# Editing a nanobody against intraflagellar transport protein 25 homolog

Our target is intraflagellar transport protein 25 homolog, part of the machinery that moves cargo along cilia. Its site is mostly loops, mixing aromatic and acidic side chains.

Here is the target: MLDVALASAGAQVVLATSSDENFPPENIIDGSGSTFWLTTGLFPQEFIISFTNLMNINNIRLLTTNVEGLSIERSVQNEPVNFEPLTEKVLEFVEGELQSEDIQVDATTAHHLRFVIKSGFDHFISIHRVNVNGSAVH

And here is our starting binder, a nanobody: EVQLVESGGGLVQPGRSLTLSCAASGSISNSDVMGWYRQAPGKQRELVAAIISRTIYYADSVKGRFTISRDNAKNSIYLQMNSLRPEDTALYYCARKNLATGQRRYWGQGTQVTVSS

Numbering runs sequentially along each chain, and every edit is to the binder. Structures and outcomes alike are predictions, with no experiment behind them. Each round edits the best design so far, the incumbent, and is compared with it.

## Arg54 to Pro, Arg105 to Phe

Carrying Arg54 to Pro and Arg105 to Phe, the modelled complex appears far less stable than the start. These arginines form salt bridges with target Glu21 and Asp122, respectively. Neither replacement is charged, which may explain why the variant has no reliable placement.

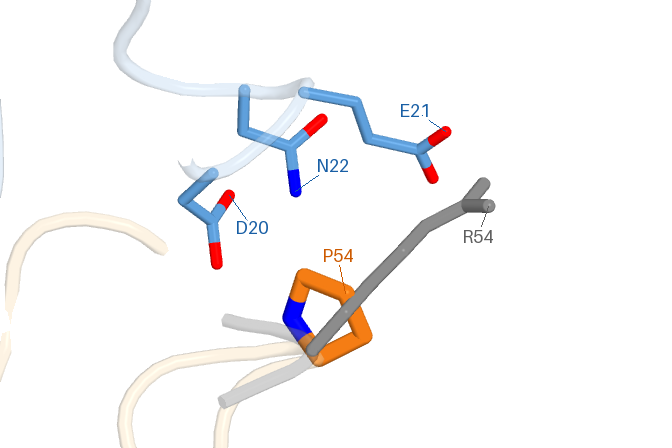
Arg54 to Pro near target Asp20, Glu21 and Asn22, with the old side chain gray, the new one orange and target residues blue. These views use one predicted model apiece and draw its polar contacts as dashes; the text goes by what most predictions agree on, which may be fewer bonds.

## Asn30 to Ser, Ala100 to Gly

Predicted binding after Asn30 to Ser and Ala100 to Gly deteriorates sharply. Binder Asn30 rests against target Phe23, while Ala100 only grazes the site. Lost packing or a floppier CDR3 could be responsible, but the new arrangement is too uncertain to tell.

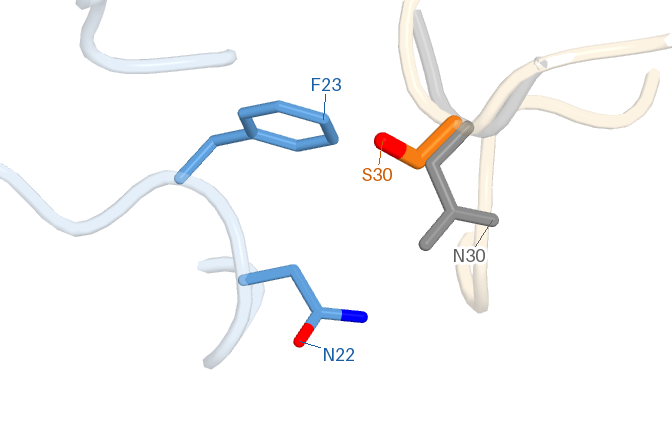
Asn30 to Ser, overlaid on the earlier pose, near target Asn22 and Phe23.

## Ser31 to Ile, Leu99 to His

When introduced together, Ser31 to Ile and Leu99 to His severely impair predicted binding. Binder Ser31 lies against target Phe36, and Leu99 makes a backbone hydrogen bond to target His128. No dependable pose emerges; perhaps isoleucine crowds the ring, or polar histidine fits poorly.

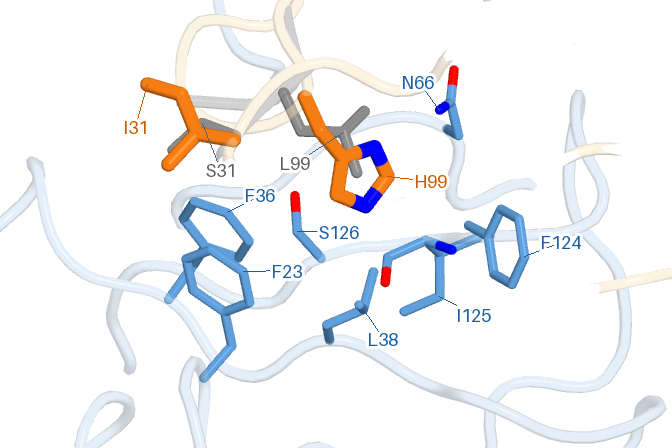
Ser31 to Ile and Leu99 to His, overlaid on the earlier pose, near target Phe36, Leu38, Asn66 and Ser126.

## Thr55 to Ser, Tyr57 to Asn

With Thr55 to Ser and Tyr57 to Asn, the modelled complex appears more stable, and this becomes the incumbent. Serine preserves threonine's hydrogen bond to target Asp20 and its contacts with target Thr40 and Phe124. Asparagine stays against target His123 and Phe124 but loses tyrosine's hydrogen bond to the histidine.

Elsewhere, binder Ile52 now reaches target Phe23, and binder Lys97 hydrogen-bonds to target Asn66. Smaller side chains may let the nanobody settle in, though we cannot credit either edit alone.

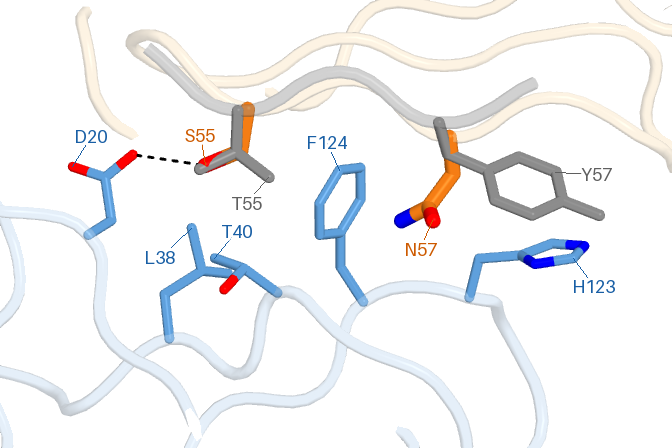
Thr55 to Ser and Tyr57 to Asn near target Asp20, Thr40, His123 and Phe124.

## Ser53 to Tyr, Asn57 to Gln

Computed binding after Ser53 to Tyr and Asn57 to Gln deteriorates. Tyrosine touches target Asn22 and Phe23 but gives up serine's hydrogen bonds to target Asp20 and Asn22. Glutamine keeps asparagine's contacts, while binder Ser55 parts from target Thr40. The missing hydrogen bonds are a plausible cost, although the edits are not separated.

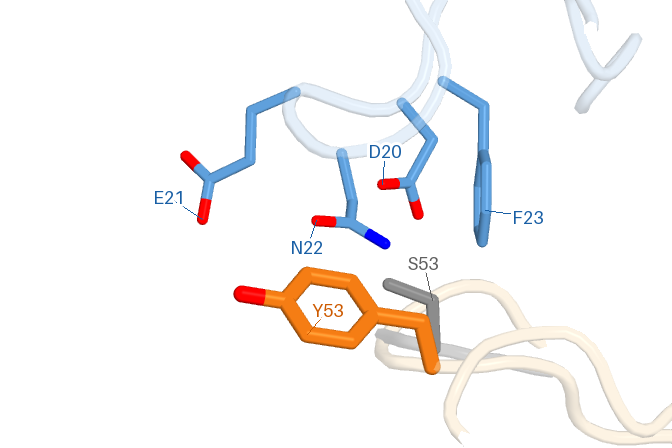
Ser53 to Tyr near target Asp20, Glu21, Asn22 and Phe23.

## Arg104 to Lys

Introduced alone, Arg104 to Lys greatly impairs predicted binding. Arginine lies along target Glu95; with lysine, the binder cannot be placed reliably. Both are positive, so we might infer that arginine's reach or flat guanidinium group matters beyond its charge.

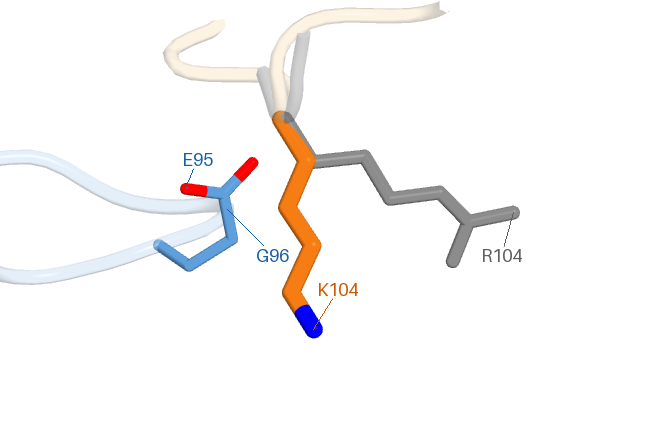
Arg104 to Lys, overlaid on the earlier pose, near target Glu95 and Gly96.

## Ser31 to Leu, Ser55 to Arg

Carrying Ser31 to Leu and Ser55 to Arg, the computed complex looks much less stable than the incumbent. The first serine meets target Phe36, and the second hydrogen-bonds to target Asp20. The new contacts are unresolved, but either spot may lack room for a long side chain.

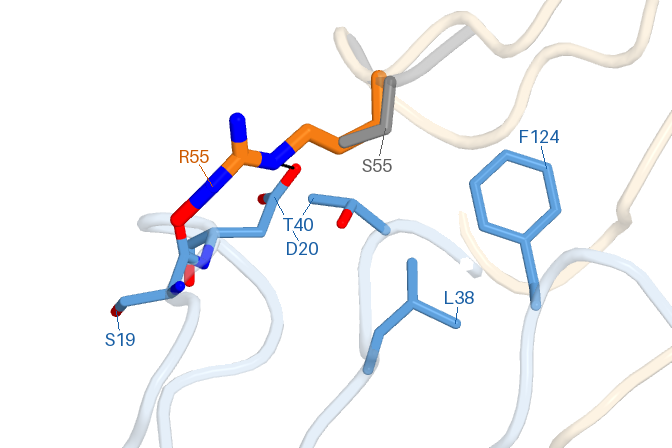
Ser55 to Arg near target Asp20, Leu38, Thr40 and Phe124.

## Ile51 to Val, Ser53 to Ile

Expected binding after Ile51 to Val and Ser53 to Ile falls steeply, leaving no trustworthy pose. Binder Ile51 merely brushes target Phe124. Ser53, however, hydrogen-bonds to target Asp20 and Asn22, which isoleucine's side chain cannot do. As with tyrosine, losing that small polar residue may hurt.

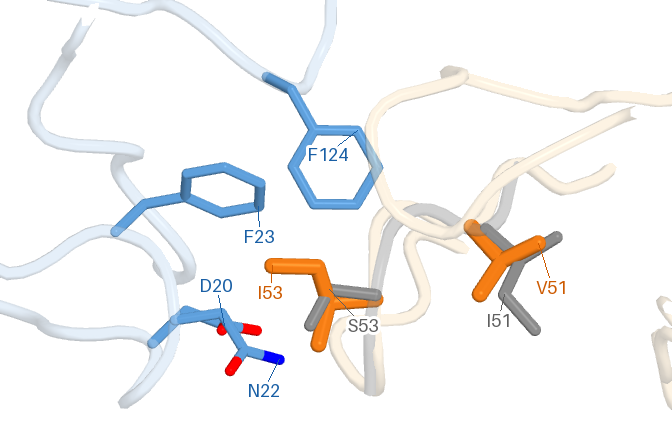
Ile51 to Val and Ser53 to Ile, overlaid on the earlier pose, near target Asp20, Asn22, Phe23 and Phe124.

## Ile52 to Arg, Arg54 to His

Together, Ile52 to Arg and Arg54 to His strongly impair modelled binding. Binder Ile52 nestles among target Phe23, Leu38 and Phe124, while Arg54 pairs with target Glu21. The resulting geometry is uncertain, but the edits probably put charge into a greasy patch and remove it from a salt bridge.

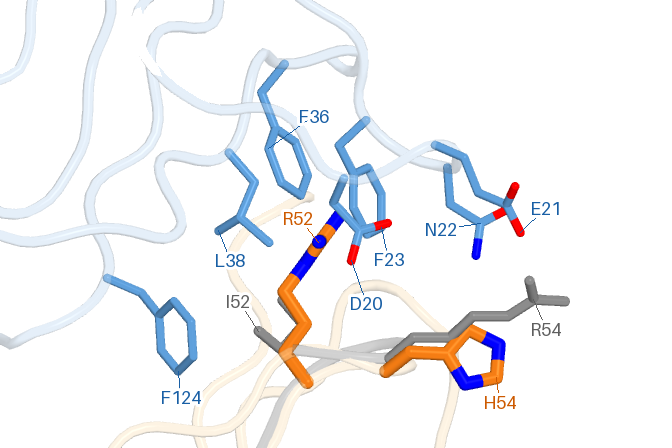
Ile52 to Arg and Arg54 to His, overlaid on the earlier pose, near target Glu21, Phe23, Leu38 and Phe124.

## Ile56 to Val

With Ile56 to Val, the predicted complex appears far less stable and has no clear arrangement. The isoleucine makes only glancing contact with target Phe124, so the contacts do not explain this result.

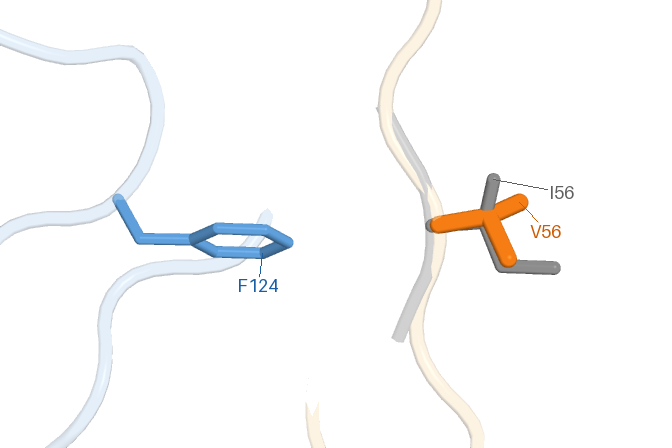
Ile56 to Val, overlaid on the earlier pose, near target Phe124.

## Ala100 to Trp, Arg104 to Leu

Predicted binding after Ala100 to Trp and Arg104 to Leu deteriorates badly, with no credible placement. The alanine skims the target around Phe36 and His128, where tryptophan may not fit. Leucine also removes the arginine beside target Glu95, which might be damaging enough by itself.

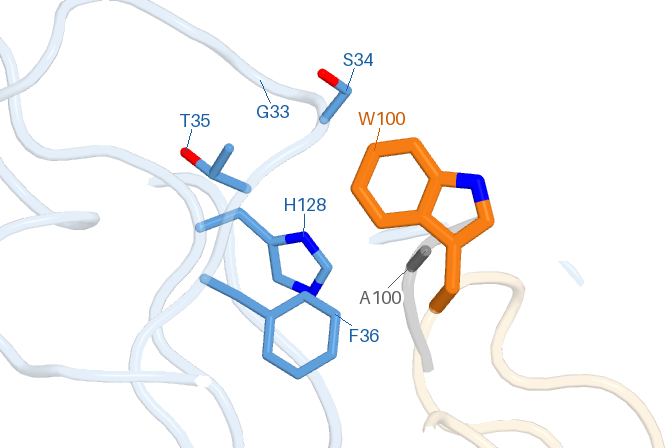
Ala100 to Trp near target Gly33, Ser34, Phe36 and His128.

## Ser31 to Tyr, Gly102 to His

Introducing Ser31 to Tyr and Gly102 to His greatly weakens computed binding and leaves the pose in doubt. Binder Gly102 hydrogen-bonds, backbone to backbone, with target Gly96 and Glu97. A side chain could disturb that close approach, and tyrosine could crowd target Phe36.

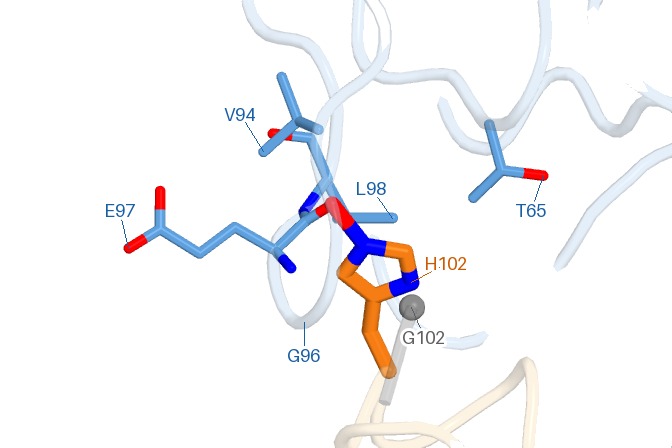
Gly102 to His near target Thr65, Val94, Gly96, Glu97 and Leu98.

## Asn30 to Ile, Arg105 to Lys

Carrying Asn30 to Ile and Arg105 to Lys, the modelled complex appears more stable, and both edits go forward. Isoleucine sits against target Asn22 and Phe23, which the incumbent's asparagine scarcely reaches. Lysine keeps the salt bridge to target Asp122, though a backbone hydrogen bond to target Glu95 disappears.

Meanwhile, binder Asn57 gains a hydrogen bond to the backbone of target His123, and binder Ser55 loses touch with target Thr40. Added nonpolar contact may drive the gain, but neither edit is tested alone.

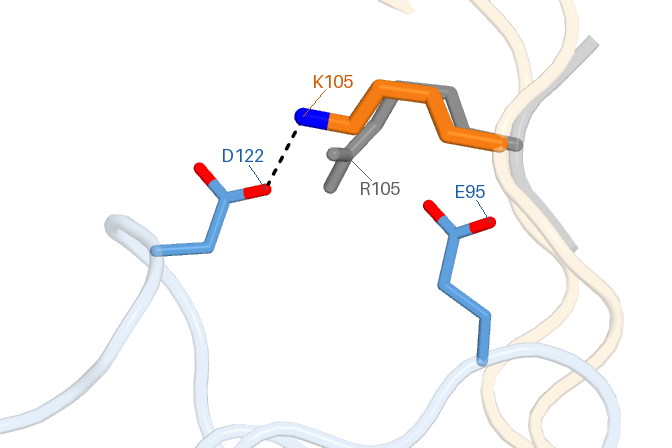
Arg105 to Lys near target Glu95 and Asp122.

## Asn57 to Val

Predicted binding after Asn57 to Val improves, giving us a new incumbent. Valine forfeits the hydrogen bond to target His123 but still lies against that residue and target Phe124. Binder Ser55 regains target Thr40, while binder Ile52 leaves target Phe23. Beside these two rings, a compact nonpolar group seems worth more than a hydrogen bond.

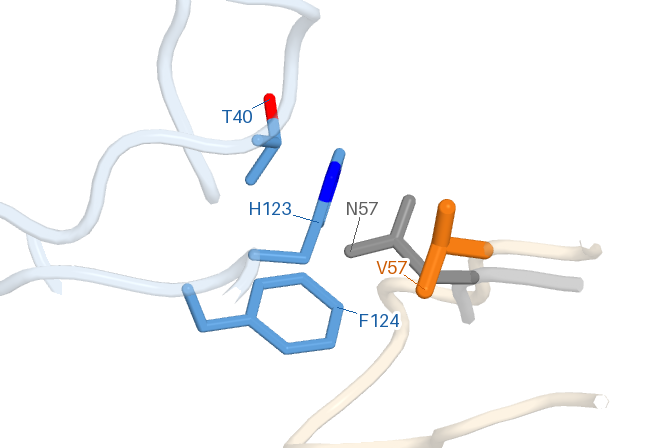
Asn57 to Val near target Thr40, His123 and Phe124.

## Ala100 to Gly, Arg104 to Ile

When introduced into this binder, Ala100 to Gly and Arg104 to Ile severely impair expected binding, and no convincing pose remains. Isoleucine cannot reproduce arginine's salt bridge with target Glu95. Glycine removes a methyl group near target Phe36 and may loosen the loop.

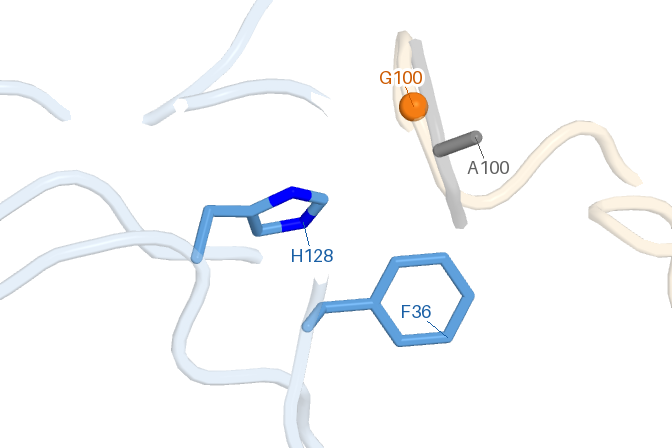
Ala100 to Gly near target Phe36 and His128.

## The resulting design

The best design overall carries Ile30, Ser55, Val57 and Lys105. Its interface is predicted with confidence and ranks far above that of the start.

Its sequence is: EVQLVESGGGLVQPGRSLTLSCAASGSISISDVMGWYRQAPGKQRELVAAIISRSIVYADSVKGRFTISRDNAKNSIYLQMNSLRPEDTALYYCARKNLATGQRKYWGQGTQVTVSS

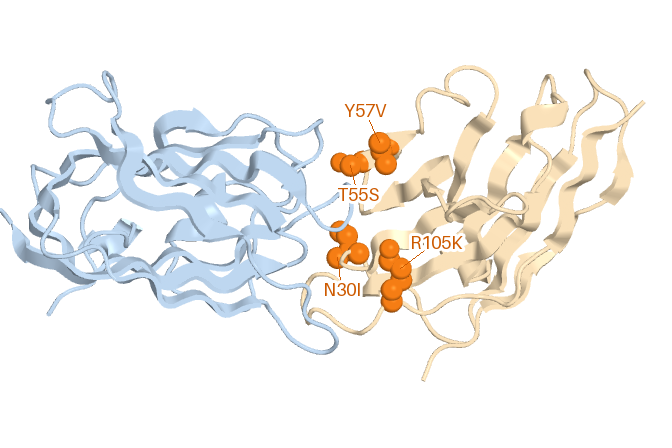
The final complex, with the target pale blue, the binder pale orange and side chains that differ from the start as orange spheres.

So what does this target want? The predictions favor nonpolar binder residues against its rings: Ile30 at target Phe23, Ile52 and Val57 around target Phe124, and Leu99 at target Phe36. They favor small hydroxyl side chains at binder positions 53 and 55 for target Asp20, and positive charges at 54, 104 and 105 for target Glu21, Glu95 and Asp122, respectively.

Single edits give the firmest guidance for the binder: choose valine over asparagine at 57, and keep Arg104 and Ile56, where even conservative swaps fare poorly. More tentatively, the paired edits argue against bulk at 31, 53, 55 and 102, against charge at 52, and against replacing Ala100.